# Mutating a minibinder against a DUF883 protein

The target is a DUF883 domain-containing protein from Roseobacteraceae.

Target sequence: MSDTGLPTALARELGSISAKLDNLHAGQQAHSAKLDSMDDRLRAVERKSALNGGVAGGVVAVTIGLIKSQFSGGS

Starting binder sequence: NEEEEEEEEELEALEEAAKILDELVEELLKEQIQIDKFYNKLQELEESGDGELSEELLKENKEMYRGNRKKFNDVKDLLDKVENQ

This is the structural model for those sequences.
């Protein structure tokens, strides 16, 4: 299964990298579930508050920009 | 001999590729931490009742997540190629 014709040390290093990728993948799946859950919560709120969307637009845009600059390296 | 020398060069190239892959994977794990921290801020804002701001931040966090997933796919493909050398 792990016999690729490679020296043992290299094969172990590649196995370590593969394990890290498995951890990354599991974290991605957990985060996807978080995104789905939040999406459902906001859709429920949005239906009740549909009339309020326009007044704060400029403030919202500025606030999003400020928060995004604090955390964003990945868009 | 020439065959033995070529094998040593291929092994050295594979070892360098493994080093690069390890660095890329570590970078993606660090990025994932930032994506989670961003989500926590988004969650705080949703709990304080700012639904419009929270919705826009959710869209941004989805984009961060998709970028991280795309990079994962690329790195996984590279690892598969290295393992099949």
């Amino acid at each position: 299964m792990s016999d690729t014709g490679l020296p043992t040390a290299l094969a172990r290093e590649l196995g370590s990298i593969s394990a890290k990728l498995d951890n990354l993948h599991a974290g991605q799946q957990a985060h996807s579930a978080k995104l789905d859950s939040m999406d459902d919560r906001l859709r429920a709120v949005e239906r009740k508050s549909a009339l309020n969307g326009g007044v704060a637009g400029g403030v919202v845009a500025v606030t999003i920009g400020l928060i995004k600059s604090q955390f964003s390296g990945g868009s | 001999n020439e065959e033995e020398e070529e094998e040593e060069e291929e092994l050295e190239a594979l070892e360098e590729a493994a080093k690069i892959l390890d660095e890329l994977v570590e970078e993606l794990l660090k990025e994932q931490i930032q994506i989670d921290k961003f989500y926590n801020k988004l969650q705080e804002l949703e709990e304080s009742g700012d639904g419009e701001l929270s919705e826009e931040l959710l869209k941004e966090n989805k984009e961060m997540y998709r970028g991280n997933r795309k990079k994962f796919n690329d790195v996984k493909d590279l690892l598969d190629k290295v393992e099949n050398q």

Every structure here, and every gain, loss or tie, is computed rather than measured.

1. Would Q32N/E55R/L58F be predicted to mature the starting binder's affinity? Yes, modelled affinity improves. On binder helix 2, E55 sits near the like-charged target E46, whereas R55 forms salt bridges with target D39 and E46, plausibly turning repulsion into attraction. F58 covers the same largely hydrophobic target patch as leucine: L35, M38, D39 and L42. On helix 1, N32 gives up a hydrogen bond to the target L24 backbone. This mutant becomes the incumbent, the best design so far and the base for further mutations.

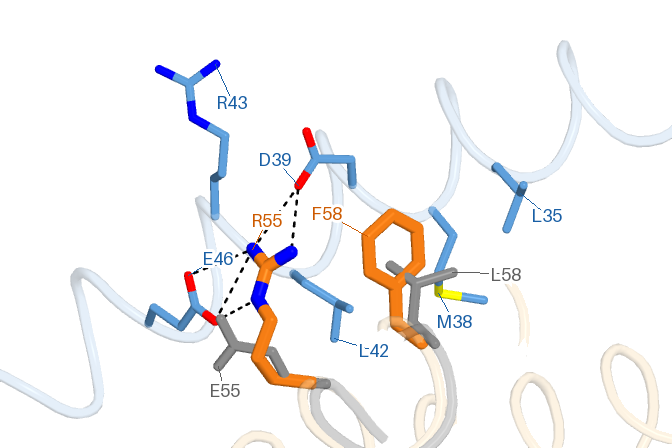
L58F and E55R beside target L35, M38, D39, L42 and E46, with old side chains gray, new ones orange and target residues blue. Throughout, dashed lines are the polar contacts of just the one model drawn; only those that persist from model to model count as bonds in the text.

2. Is complex formation predicted to be favoured or disfavoured by K19W/D36V/E47R? Strongly disfavoured. On helix 1, valine cannot keep D36's salt bridge to target K34, and neither W19 nor R47 finds a firm partner. Binder R55 also loses its bridge to target D39, so weaker charge pairing may contribute.

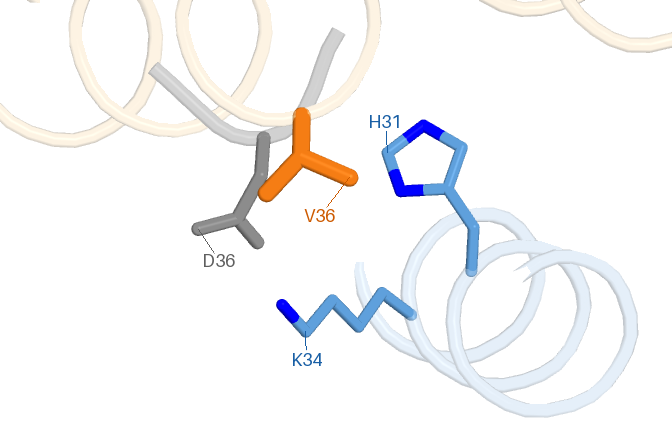
D36V beside target H31 and K34.

3. True or false: L29Y/F72L/V75F would boost predicted affinity. False; it falls sharply. Binder L29 rests against target K20 and L24, but tyrosine makes no lasting contact. On helix 2, L72 loses the phenyl ring's reach to target L21 and H25, while F75 merely keeps target L21. The binder shifts position, suggesting a poorer fit.

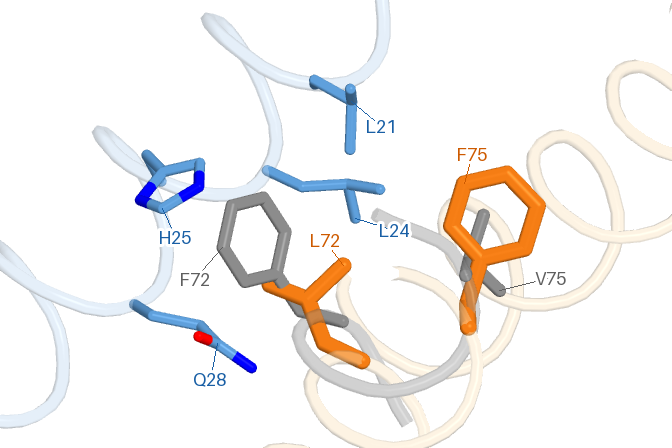
F72L and V75F beside target L21, L24, H25 and Q28.

4. Would A18K/E46L/N61D count as affinity-maturing in the model? No, it erodes affinity severely. Binder K18 gains a salt bridge to target E13, and D61 keeps the hydrogen bond to target H31. However, L46 trades a bridge to target R41 for nonpolar contact, and binder D22, E26 and L29 lose interactions with target K20. These losses may outweigh the new pairing.

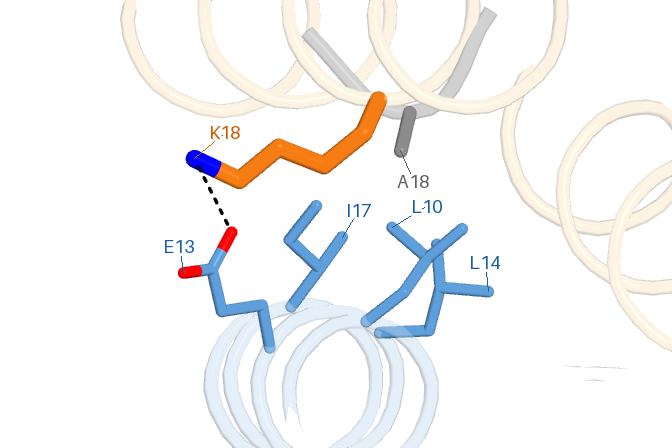
A18K beside target L10, E13, L14 and I17.

5. Does the model favour or disfavour complex formation with E7N/E56Y/N61W? It heavily disfavours it. Binder position 7 stays off the interface, and position 56 moves from target I64 to V60. W61 replaces the hydrogen bond to target H31 with bulk against H31 and L35. Binder Y39 loses its H31 contact and its bond to the target K34 backbone, perhaps through crowding.

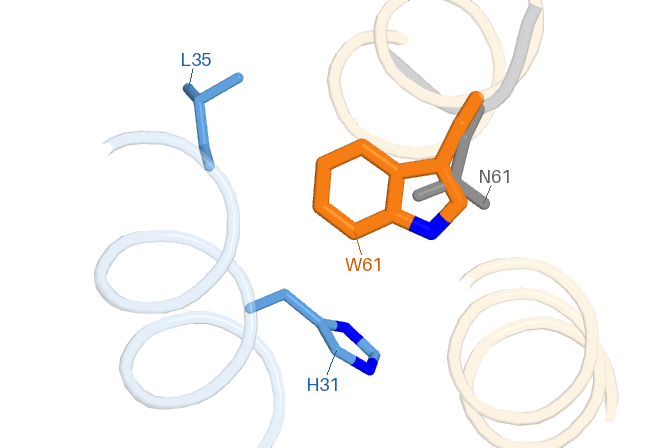
N61W beside target H31 and L35.

6. True or false: Q34W/K37R/E83V would raise computed affinity. False; it stays about level, and the incumbent remains. On helix 1, W34 spreads over target I67, K68 and F71, and R37 keeps lysine's contact with F71. V83 only grazes the target. Binder F38 and E56 lose contact with target F71 and I64, respectively, possibly offsetting the tryptophan's gain.

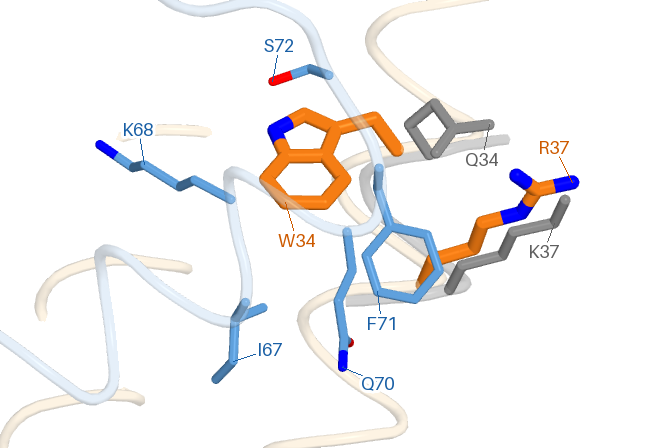
Q34W and K37R beside target I67, K68 and F71.

7. Is E47T/L57F/E83Y expected to mature affinity? No, predicted affinity drops steeply. On helix 2, L57 nestles against target I64 and I67, while the more rigid phenylalanine holds neither, suggesting that shape matters as well as hydrophobicity. T47 has no stable partner, and Y83's firmer contact with target L14 does not rescue the mutant.

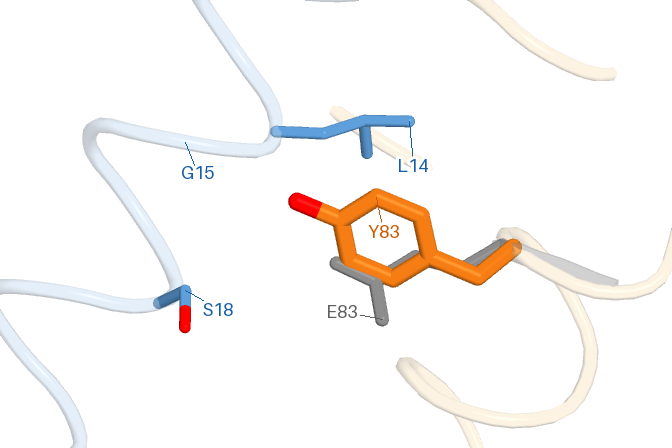
E83Y beside target L14, G15 and S18.

8. Is modelled complex formation favoured or disfavoured by Y39L/F58Y/N61V? Disfavoured. Binder L39 and V61 both gain target L35, but they forfeit hydrogen bonds to the target K34 backbone and H31 side chain, respectively. Y58 adds a hydroxyl and loses target M38. Nonpolar contact seems a poor substitute for those bonds.

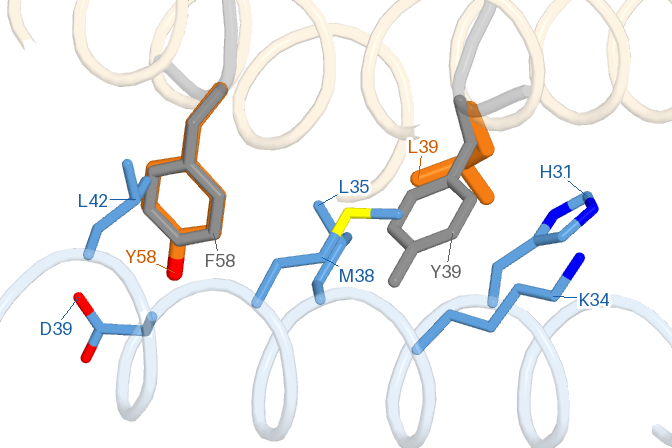
Y39L and F58Y beside target H31, K34, L35, M38, D39 and L42.

9. True or false: E52Y/R69A/F72T would strengthen predicted binding. False; it fares far worse, with no reliable placement on the target. In the incumbent, loop residue E52 touches target V55, R69 lies against target Q28, and F72 spans target L21, L24, H25 and Q28. Small, polar threonine probably cannot replace that ring, though the new contacts are unknown.

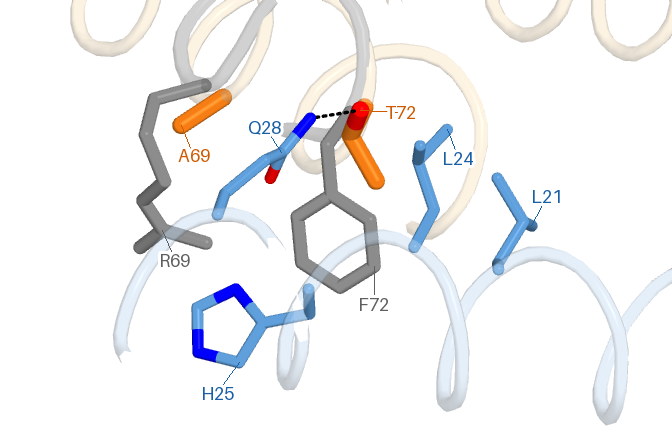
F72T and R69A beside target L21, L24, H25 and Q28.

10. Would L21M/N32M/F58K be an affinity-maturing change by prediction? No, it erodes affinity. Binder M21 keeps target I17, M32 adds target Q28 and H31, and K58 retains the ring's partners while forming a salt bridge to target D39. Binder Q43 loses target M38. The contacts hardly explain the decline, though burying a charge among hydrophobic residues could be costly.

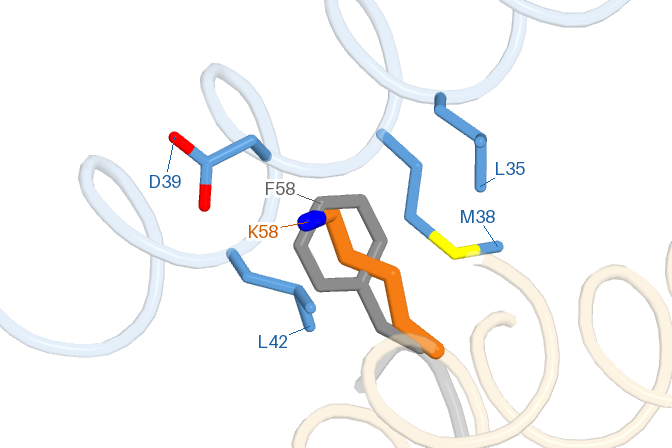
F58K beside target L35, M38, D39 and L42.

11. Is complex formation computed to be favoured or disfavoured by R55N/F58Y/F72L? Greatly disfavoured, and the binding geometry becomes uncertain. All these mutations lie on helix 2. Neutral asparagine cannot reproduce R55's salt bridges to target D39 and E46, tyrosine adds polarity near target M38, and leucine offers less surface near target L21. Any could contribute.

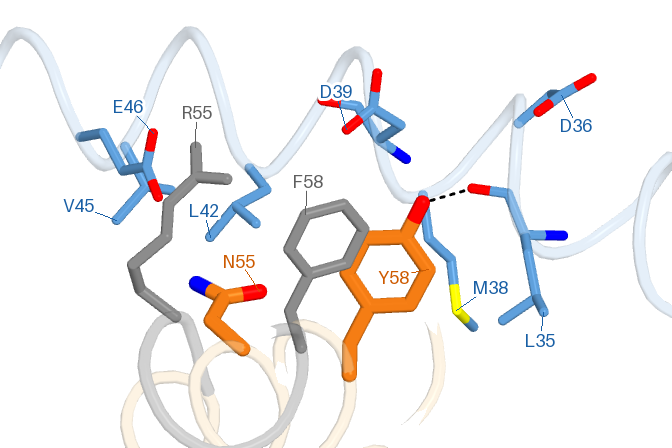
F58Y and R55N beside target L35, M38, D39, L42 and E46.

12. True or false: L28I/E47W/M64Y would lift modelled affinity. False; it plunges, and no trustworthy complex emerges. In the incumbent, L28 meets target L24, M64 meets target F71, and E47 only brushes target R41. Branching near the backbone or added aromatic bulk might disturb the fit, but the cause is unresolved.

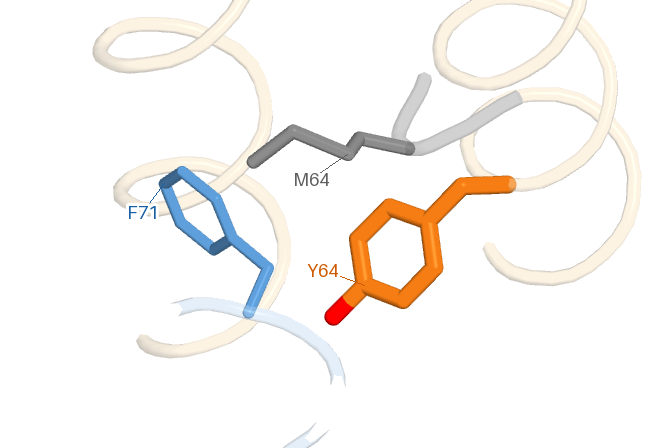
M64Y beside target F71.

13. Does L14Q/R55K/N61V mature predicted affinity? No, it weakens it. Binder Q14 still touches target L10, now with a polar side chain. K55 keeps the bridge to target E46 but loses D39 and L42, perhaps because lysine lacks arginine's broad charged head. V61 again exchanges the target H31 hydrogen bond for contact with L35.

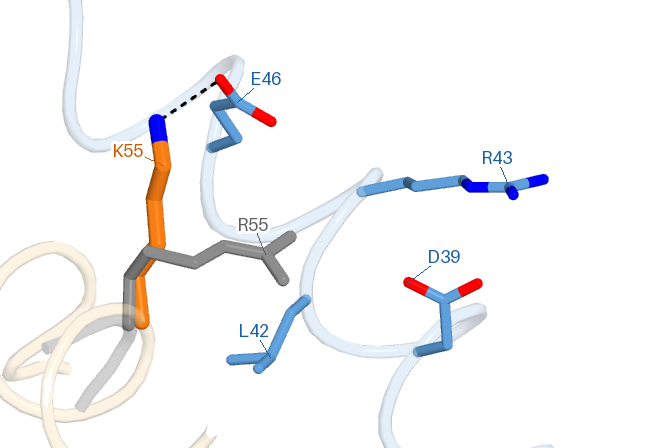
R55K beside target D39, L42, R43 and E46.

14. Is predicted complex formation favoured or disfavoured by E15L/R69V/L79K? Favoured, and this mutant becomes the incumbent. Binder position 15 moves from target L10 to A9, a nonpolar partner suited to leucine. V69 keeps target Q28, while K79 keeps target I17 but lets go of S18 and L21. Binder K19 and D22 settle against target E13, despite D22's like charge. These mixed changes do not clearly explain the gain.

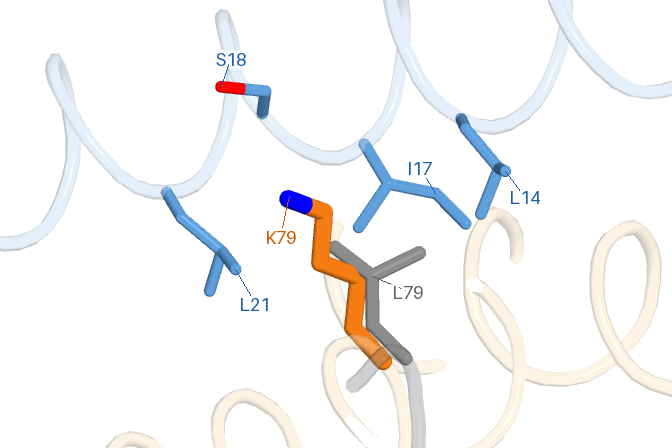
L79K beside target L14, I17, S18 and L21.

15. True or false: L15M/L29I/N68E would boost expected affinity. False; it drops far below the new incumbent's. Binder M15 adds target L10, but I29 loses target N23 and L24, keeping only K20. On helix 2, E68 still touches target Q28 without N68's hydrogen bonds, possibly because a carboxylate cannot donate one as an amide can.

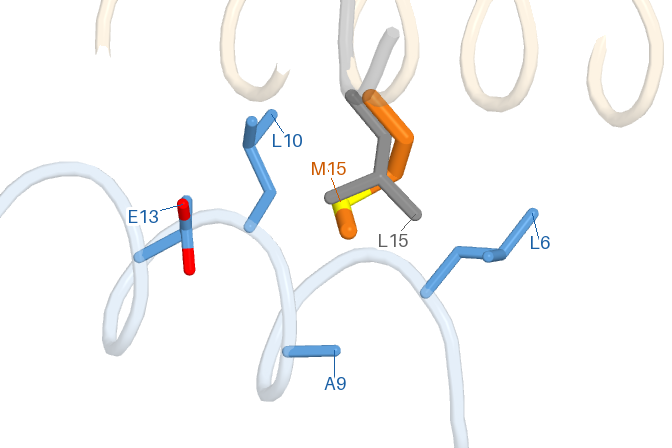
L15M beside target L6, A9, L10 and E13.

16. Would the model rate A13E/N32Q/L42I as affinity-maturing? No, affinity declines. Binder position 13 stays clear of the target, and Q32 restores the starting design's hydrogen bond to the target L24 backbone. But I42 scarcely reaches target M38, which leucine contacts firmly, and binder R55 loses its bridge to target D39. Looser contact there may be responsible.

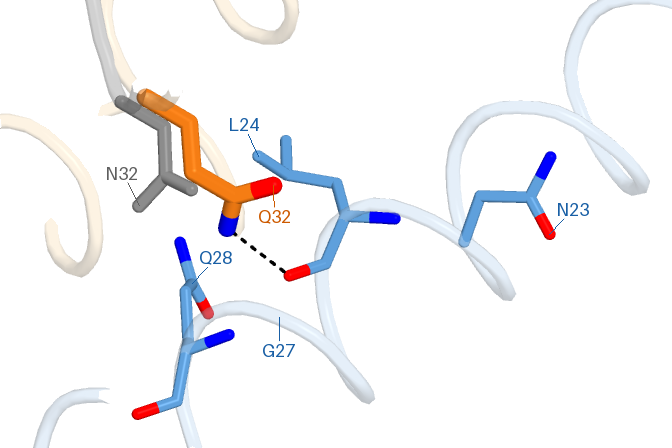
N32Q beside target N23, L24, G27 and Q28.

17. Is complex formation expected to be favoured or disfavoured by D22S/Y39M/R55K? Disfavoured. Binder S22 removes the like charge near target E13, but loses the hydrogen bond to target S16 and replaces the K20 salt bridge with a hydrogen bond. M39 gains target L35 but cannot bond to the K34 backbone as tyrosine's hydroxyl can. K55 again bridges only target E46. The polar losses plausibly add up.

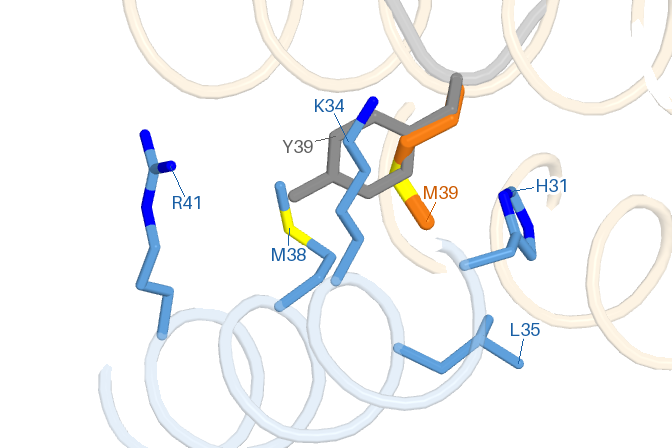
Y39M beside target H31, K34, L35, M38 and R41.

The best design overall is mutant 14, which carries E15L/Q32N/E55R/L58F/R69V/L79K. It is predicted to bind better than the starting design, with a confidently modelled interface.

Final binder sequence: NEEEEEEEEELEALLEAAKILDELVEELLKENIQIDKFYNKLQELEESGDGELSRELFKENKEMYRGNVKKFNDVKDLKDKVENQ

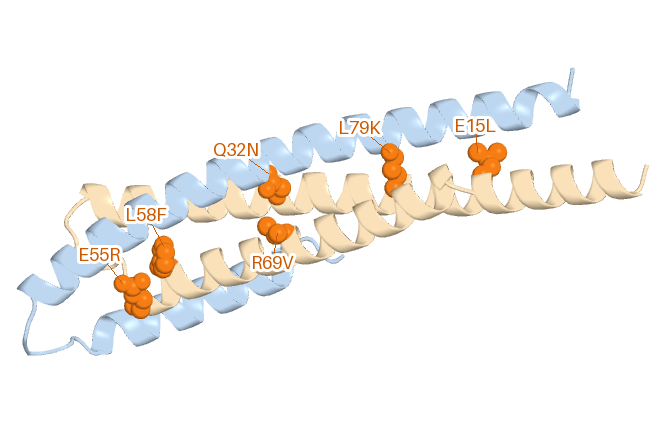
The whole final complex, with the target pale blue, the binder pale orange and side chains that differ from the start as orange spheres.

What does this target want from a binder? Because the mutations come in groups, preferences at single positions are inferences. The predictions favour well-fitted hydrophobic side chains along the target's helical face: binder L29 and F72 around target L24, L42 and F58 around target M38, and L57 against target I64. They also favour complementary charges, with R55 between target D39 and E46, and acidic binder residues at 22, 36 and 46 facing target K20, K34 and R41. Binder Y39, N61 and N68 supply hydrogen bonds to the target K34 backbone, H31 and Q28, respectively.

The predictions argue against shrinking F72, replacing R55 even with lysine, making position 58 more polar, or swapping those hydrogen-bonding residues for hydrophobic or acidic ones. Even changing leucine to isoleucine can cost contacts, and an added ring or salt bridge is no guarantee of better predicted binding.